Designing an antibody Fv against a glutaredoxin domain

A surface built from tyrosine, cysteine and proline, with charged and polar residues beside it, poses a mixed chemical problem: a binder has to cover the nonpolar groups without burying their polar neighbours unpartnered. The surface here belonged to a eukaryotic glutaredoxin domain-containing protein, and the binder was an antibody Fv. All structures and binding effects described were predicted by computation rather than measured.

Target sequence: MGITASRSSGPRATMALSKAQAIVDANPVAIFSKTYCPYCTRVKKLFSQLGAKAKVVELDTEEDGDEIQNALAQMTGQRTVPNVFIGGKSIGGSDSTSALHSQGKLVPQLQAVKAL

Starting Fv: VH: DVQLQESGPSLVKPSQTLSLTCSVTGDLDTGDIWSWIRKFPGNRLEYMGYVFDPEFTDYNPSLKSRISITRDTSKNQYYLDLNSVTTEDTATYYCANIVKGYWGQGTLVTVSA VL: DIVLTQSPATLSVTPGNSVSLSCRASQSVSNLLHWYQQKSHESPRLLIKYGRRLESGIPSRFRGRGRGTRFRLSINSVETEDFGMYFCQQVEGVTRTFGGGTKLEIK

This is the structural model for those sequences.
Amino acid sequence: MGITASRSSGPRATMALSKAQAIVDANPVAIFSKTYCPYCTRVKKLFSQLGAKAKVVELDTEEDGDEIQNALAQMTGQRTVPNVFIGGKSIGGSDSTSALHSQGKLVPQLQAVKAL
Amino acid sequence: DVQLQESGPSLVKPSQTLSLTCSVTGDLDTGDIWSWIRKFPGNRLEYMGYVFDPEFTDYNPSLKSRISITRDTSKNQYYLDLNSVTTEDTATYYCANIVKGYWGQGTLVTVSA
Amino acid sequence: DIVLTQSPATLSVTPGNSVSLSCRASQSVSNLLHWYQQKSHESPRLLIKYGRRLESGIPSRFRGRGRGTRFRLSINSVETEDFGMYFCQQVEGVTRTFGGGTKLEIK
């Protein structure tokens, strides 16, 4: 039974992991989000108010969104949205992003990757 | 496998508060959006509002002054309170997770003197 | 507030024929529109998410299309179990408004 379960998830899971990594690598800021999530809205608004460019992926609208979310959990240990990457590195979710901003550390990181 | 069940009174007098409970069984995936929707006589559906993860609620503006949606995560229950009801609040009430497509079977509430 | 207008209000069809139902939004909702079926004495059943994504377990004779302000639900070769009410819902705005519905009935 375990062999069958592993094989049924392999190709889609492998493609989703590759896709998630490609999005993270190609964009100075990547935000994995859901359209109905208020915490995702807060993060997107913060980046917009700072004038920072971000690639936003709305997982609830993507056909492979569940697989991408699983891949993000594998990459970072965080399954929840928002899941925020700066310079290819996970900075966490809404609370982590807000904390970095209040500590004065968010803007320098955005400048370092030329998202500002 | 998720099941939703509404419970509460089927008859409420005008000016009173309509209180309903939604009990959720099966899926314990938290952090989702849980909504109340009602269907009036004549087949009109109205989205009433939602609760999302413990601190966030948002309501249809037409109901905002008299609606409250709350949750008890330890019991997997969601609640609707609608104050100061009139006969125009007579409807079938549903709890739902509209993103995942889970709906309760609905409960008819009649507001009558 | 985003108003959804569904047409026609009633559509009579003989089983085996195909139909198309319309939902028009007062402003763009991008692809954030869902379609539901509700049969007599049942709860609404989600058919299509995000304009065109068919829900698991829904027959392939159902097809959604559209984006922005104009959406259609097609049912190819209507079957007897398809009769009932059909609603669109926008999920772009906070009110998450439903359309007024189209009744699909046997001719």

The prefixes H: and L: mark the binder's heavy and light chains, and unprefixed residues belong to the target. Numbering runs sequentially along each chain.

In the starting model, H:Phe52 of CDR-H2 lay across Tyr36, Cys37, Pro38 and Tyr39, where a target loop entered a helix. H:Ile33 and H:Val99 rested against Tyr36, and H:Phe56 against Pro38. In CDR-L2, L:Tyr50 met Asp60 and Thr61, while L:Arg53 hydrogen-bonded to the backbone of Asp60 and Glu62. Each trial was built on, and compared with, the best design so far, called the template.

Trial 1. With H:Y50M, H:F52H, H:V99I and L:R96K together, the Fv was predicted to bind far worse. In the template, H:Phe52 covered Tyr36 through Tyr39 and H:Val99 met Tyr36, while H:Tyr50 only grazed Pro38 and L:Arg96 only grazed Tyr36. The variant could not be placed reliably on the target, so its contacts were unknown. A smaller, more polar histidine may have suited the nonpolar patch poorly, but no single substitution could be blamed. The starting design remained the template.

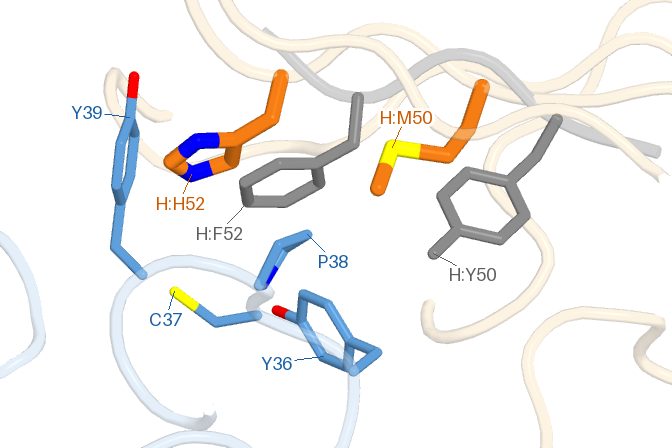
H:F52H and H:Y50M beside Tyr36, Cys37, Pro38 and Tyr39, with old side chains in gray, new ones in orange and target residues in blue. Here and below, any dashes link polar atoms that lie close in one sampled model; the description keeps to bonds found in a majority of the models.

Trial 2. For the variant carrying H:F52H, H:E55Q, H:F56S and L:Y50W, the computed strength of binding shrank greatly. It replaced both phenylalanines around Pro38, as well as the light-chain tyrosine that hydrogen-bonded to Asp60; H:Glu55 had held no lasting contact. Again no dependable binding arrangement emerged. Nonpolar cover and a polar anchor may have been lost together, and the set was discarded.

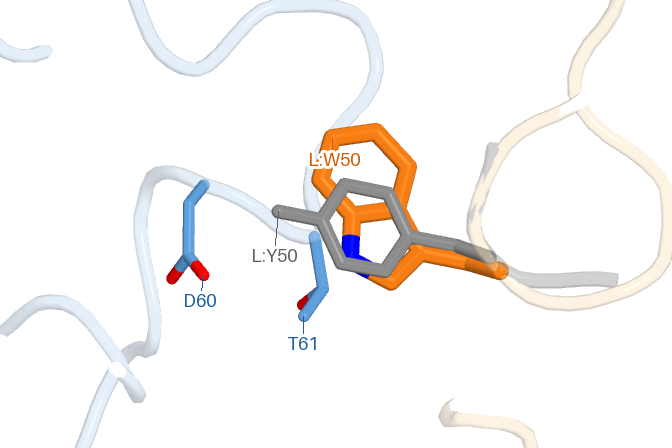
L:Y50W near Asp60 and Thr61, with the variant superimposed on the earlier design's pose.

Trial 3. The prediction for H:F52V alone was binding much weaker than the template's. Phenylalanine had spread a broad, flat face over Tyr36, Cys37, Pro38 and Tyr39, whereas the valine variant gave no trustworthy complex. Valine is also hydrophobic, but short and branched, which suggested that this position needed reach and shape as well as nonpolar character. H:Phe52 stayed.

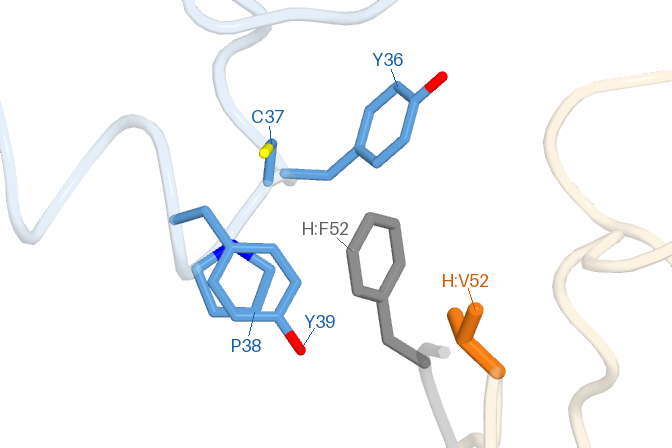
H:F52V against Tyr36 through Tyr39, with the variant overlaid on the earlier design's pose.

Trial 4. L:L32F was expected to leave the Fv far less able to bind the target. This CDR-L1 leucine had only brushed Thr35 and Thr61, and with phenylalanine the binder's placement became uncertain. One plausible reading was that the space beside the threonines could not take a larger, rigid ring, since light contact need not mean spare room. The leucine was kept.

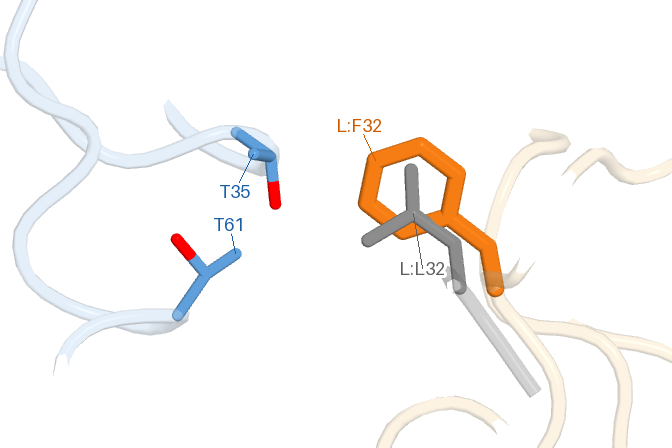
L:L32F beside Thr35 and Thr61.

Trial 5. When H:F52Y was introduced into the template, predicted binding improved. Tyrosine lay against Tyr36, Cys37, Pro38 and Tyr39 just as phenylalanine had, preserving an aromatic face of the kind that packs well against proline and other rings. No hydrogen bond to the target appeared for the added hydroxyl, so the contacts did not explain the gain. H:Tyr52 was carried forward.

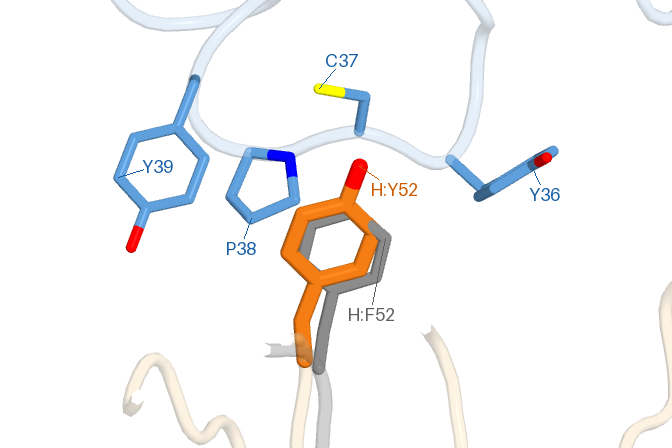
H:F52Y with Tyr36, Cys37, Pro38 and Tyr39.

Trial 6. With H:F56L, the modelled interface bound worse. The CDR-H2 phenylalanine had rested on Pro38; leucine touched Pro38, Tyr39 and Arg42, and H:Tyr50 also settled against Pro38. A longer set of neighbours thus did not mean a better design, perhaps because a flat ring fitted the proline more snugly than a branched chain did. The template retained H:Phe56.

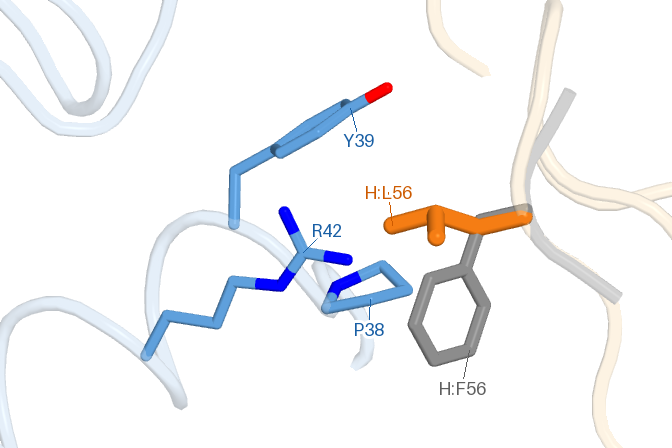
H:F56L near Pro38, Tyr39 and Arg42.

Trial 7. For H:V99P, the predicted strength of binding grew. At this CDR-H3 position both valine and proline leaned on Tyr36, so no new partner accounted for the difference. Proline restricts backbone rotation and may have held the loop in a suitable shape, while still offering a nonpolar surface to the tyrosine. H:Pro99 joined the template.

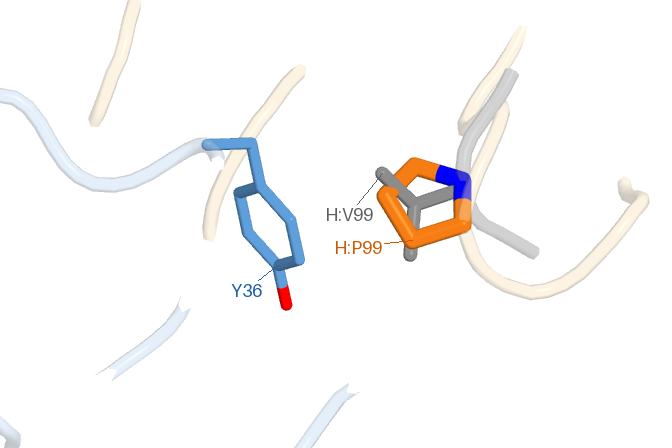
H:V99P next to Tyr36.

Trial 8. H:Y50V was computed to weaken binding severely relative to the template. This CDR-H2 tyrosine had only skimmed Pro38, and valine made no persistent contact. Elsewhere, L:Tyr50 gained a hydrogen bond to the Asp60 backbone and L:Val94 reached Pro38, without making up the loss. So large a penalty suggested that the ring helped support the binding loops themselves. The substitution was dropped.

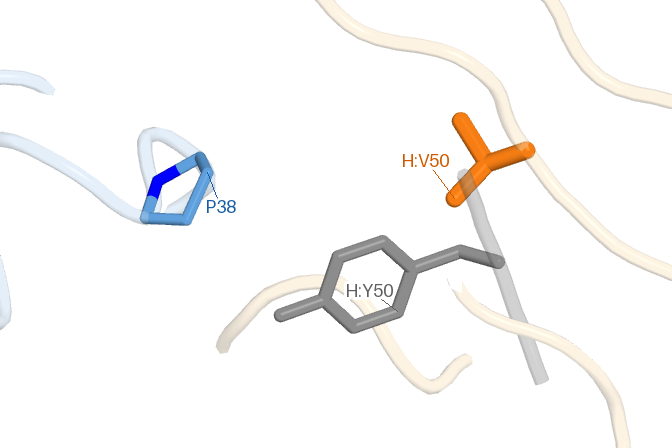
H:Y50V beside Pro38.

Trial 9. H:G31Q and H:D32E together were expected to leave the Fv better able to bind. In CDR-H1, H:Gly31 had made no stable contact, whereas glutamine lay against Thr80 and hydrogen-bonded to the Val81 backbone. H:Glu32 gave up the faint contact that aspartate had made with Tyr36. A long side chain ending in an amide suits exposed loop backbone, which offered a plausible explanation, although the pair was not separated here. Both substitutions were carried forward.

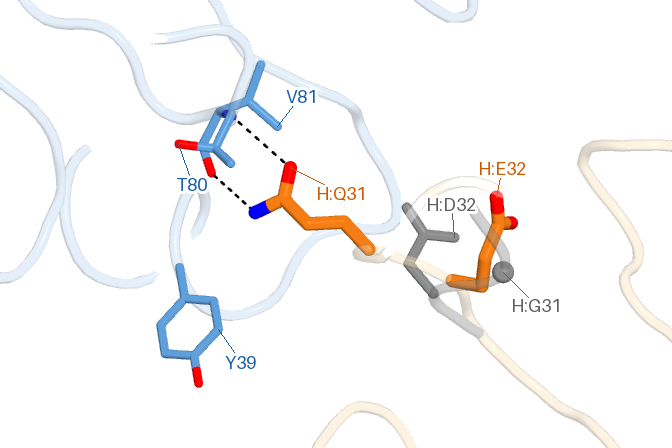
H:G31Q and H:D32E near Tyr39, Thr80 and Val81, with the old binder superimposed on the new pose.

Trial 10. When H:Y52L, H:E55K, H:F56I and L:Y50F were introduced, predicted binding was greatly weakened. H:Leu52 kept Pro38 and Tyr39 but lost Tyr36 and Cys37. H:Phe56 by now reached Pro38, Tyr39 and Arg42, and isoleucine lost the arginine, while H:Lys55 lacked the glutamate's slight touch on Tyr39. L:Phe50 still lay against Asp60 and Thr61 but had no hydroxyl to bond with the aspartate. Any of these losses could have contributed, and the template stood.

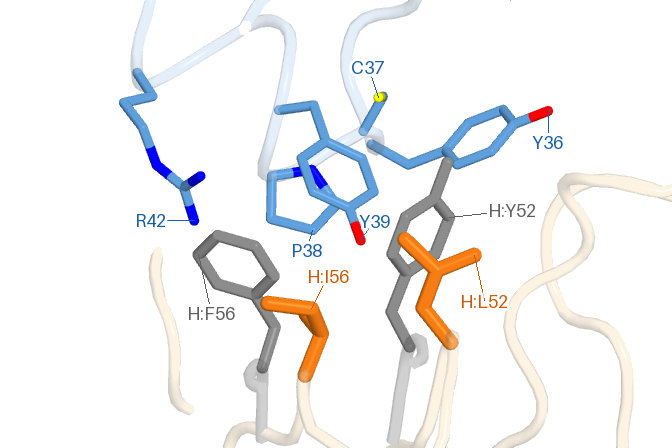
H:Y52L and H:F56I with Tyr36 through Tyr39 and Arg42.

Trial 11. With the reversion H:Y52F, the modelled interface bound about as well as before. Both rings covered Tyr36 through Tyr39. The advantage of tyrosine in trial 5 was therefore not evident in this later template, suggesting that the ring mattered consistently and the hydroxyl only in some settings. H:Tyr52 remained in the template.

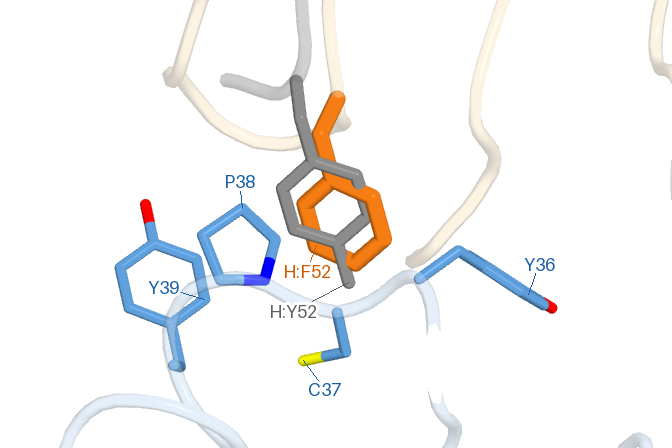
H:Y52F against Tyr36, Cys37, Pro38 and Tyr39.

Trial 12. For the combination of H:D29E, H:T30E, H:Y52F and L:G93N, the computed strength of binding grew. H:Glu29 preserved the aspartate's salt bridge to Arg79, and H:Glu30 reached Thr80, where threonine had found no regular partner. H:Phe52 kept the same aromatic contacts, and neither glycine nor asparagine at L:93 in CDR-L3 engaged the target steadily. Since H:Y52F alone had been neutral, the gain probably involved the other substitutions, possibly through the longer CDR-H1 side chains. All four entered the template.

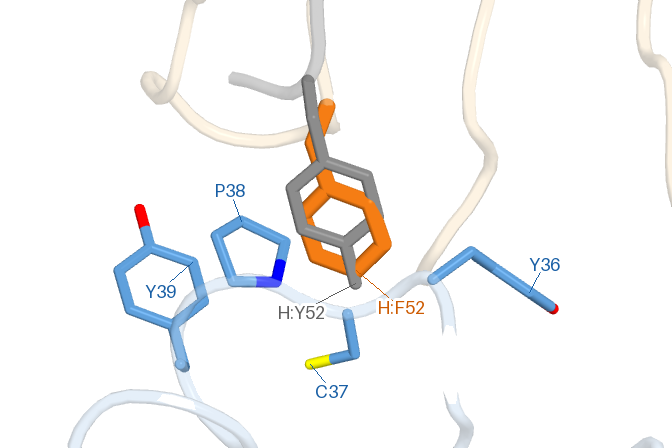
H:Y52F beside the stretch from Tyr36 to Tyr39.

Trial 13. The prediction for H:Y50F was essentially unchanged binding. Phenylalanine grazed Pro38 as lightly as tyrosine had. Set beside the valine of trial 8, this implied that the bulk of the ring was useful and its hydroxyl dispensable. The template kept H:Tyr50.

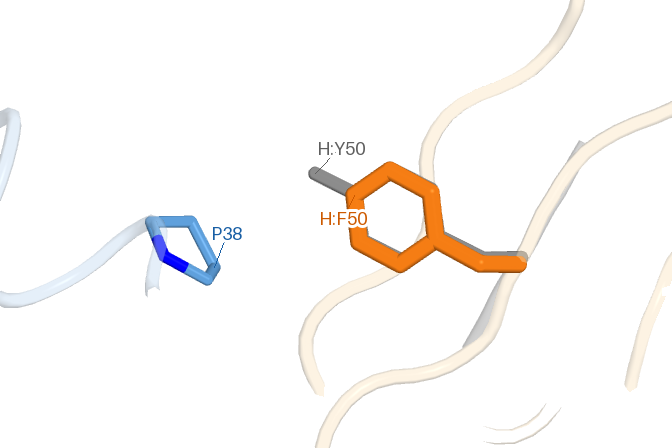
H:Y50F next to Pro38.

Trial 14. H:F52L was expected to leave the Fv much less able to bind. Leucine held Pro38 and Tyr39 but no longer reached Tyr36 or Cys37, and H:Pro54 came away from Tyr39. New contacts did form: H:Asp53 hydrogen-bonded to Tyr39, H:Glu55 made a salt bridge with Arg42, and H:Phe56 met that same arginine. These apparently could not replace a ring spanning both loop and helix, and the variant was set aside.

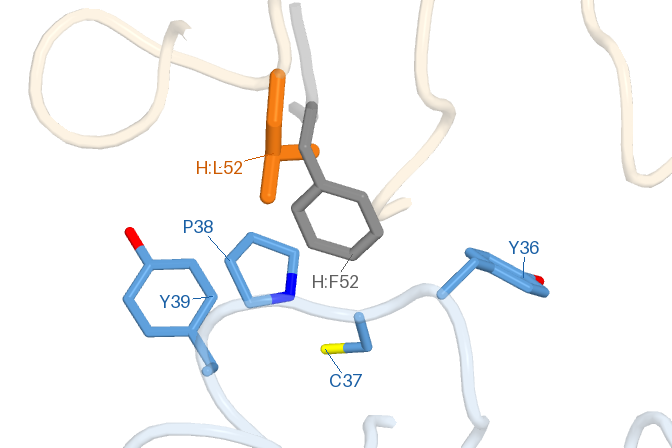
H:F52L with Tyr36, Cys37, Pro38 and Tyr39.

Trial 15. When H:F52I and L:Y50Q were introduced, modelled binding fell sharply. Of the patch that phenylalanine had covered, isoleucine retained only Pro38. L:Gln50 touched Thr61 and hydrogen-bonded to the Asp60 backbone, but lacked the tyrosine's packing against Asp60. L:Arg53 also lost its bond to the Glu62 backbone and its contact with Glu63. The result agreed with the other aliphatic replacements at H:52, though the two chains' shares could not be separated. Neither substitution was kept.

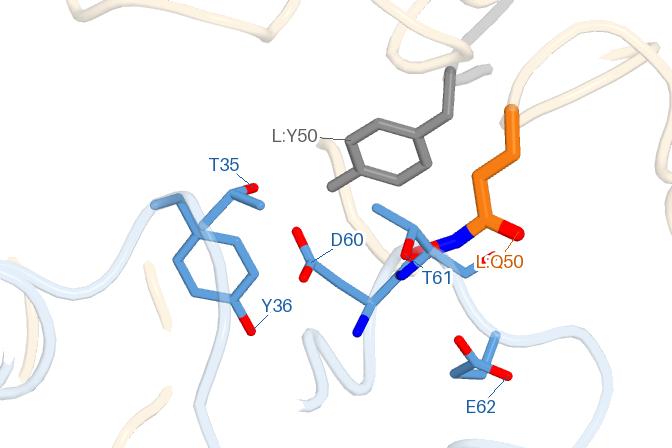
L:Y50Q among Thr35, Tyr36, Asp60, Thr61 and Glu62.

Trial 16. With H:Q31V, the Fv was predicted to bind far worse. Valine, short and lacking an amide, kept neither the contact with Thr80 nor the bond to the Val81 backbone. Nearby, H:Glu30 left Thr80 and took over the Arg79 salt bridge from H:Glu29, while H:Lys100 came close to the similarly charged Lys34. The glutamine therefore seemed to help hold CDR-H1 in register with the target loop, and it was retained.

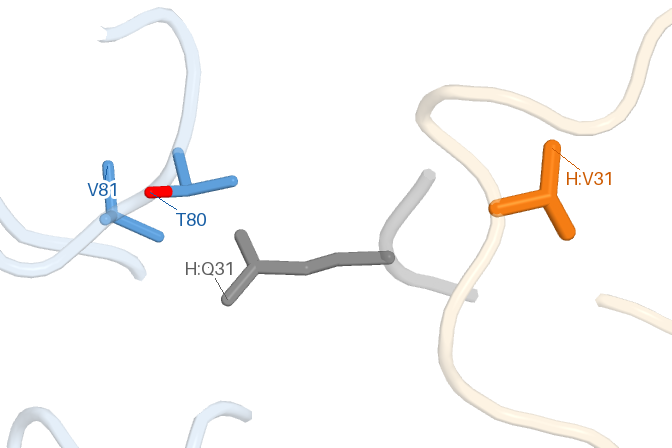
H:Q31V beside Thr80 and Val81.

Trial 17. For H:Y50V with H:P54D, the expected strength of binding shrank steeply. H:Tyr50 had brushed Pro38 and H:Pro54 had rested on Tyr39, but the variant yielded no credible placement for comparison. H:Y50V had already been very costly alone, so the effect of putting a carboxylate in the proline's place remained uncertain. The template was unchanged.

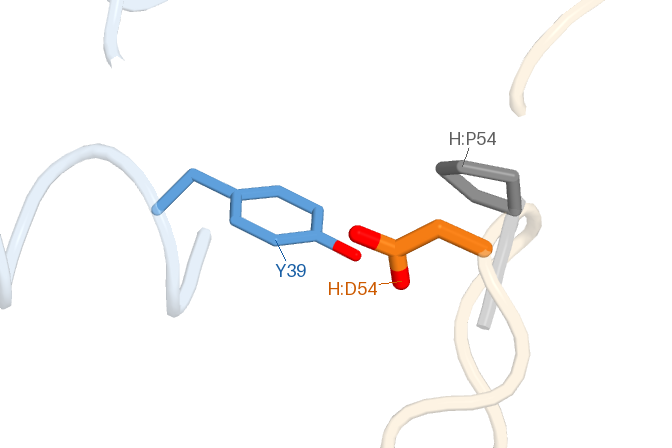
H:P54D near Tyr39, with the variant overlaid on the earlier design's pose.

The best design overall came from trial 12. It differed from the start by H:D29E, H:T30E, H:G31Q, H:D32E, H:V99P and L:G93N, with H:52 back at phenylalanine. It was predicted to bind far better than the starting Fv, and its interface was modelled with confidence.

Final Fv: VH: DVQLQESGPSLVKPSQTLSLTCSVTGDLEEQEIWSWIRKFPGNRLEYMGYVFDPEFTDYNPSLKSRISITRDTSKNQYYLDLNSVTTEDTATYYCANIPKGYWGQGTLVTVSA VL: DIVLTQSPATLSVTPGNSVSLSCRASQSVSNLLHWYQQKSHESPRLLIKYGRRLESGIPSRFRGRGRGTRFRLSINSVETEDFGMYFCQQVENVTRTFGGGTKLEIK

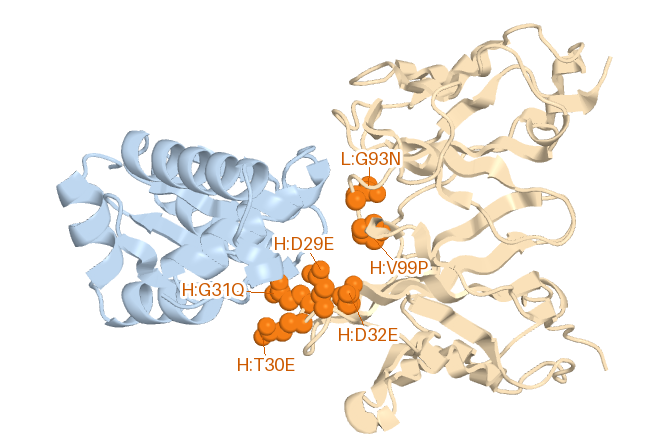
The whole final complex, with the target in pale blue, the binder in pale orange and side chains that differ from the start as orange spheres.

For this target, the predictions most consistently favored phenylalanine or tyrosine at H:52, spanning Tyr36 through Tyr39. Around it they preferred phenylalanine at H:56 against Pro38, proline at H:99 against Tyr36, and an aromatic ring at H:50, with H:Ile33 and H:Pro54 completing the nonpolar cover. At one edge they favored glutamine at H:31 to reach the Val81 backbone, accompanied by acidic side chains at H:29 and H:30 near Arg79 and Thr80. At the acidic edge, the best model kept the hydrogen-bond donors L:Tyr50 and L:Arg53, although neither was tested alone. The predictions argued against aliphatic residues at H:52, valine at H:50 or H:31, leucine at H:56 and a bulky ring at L:32, even where such a change brought new contacts elsewhere.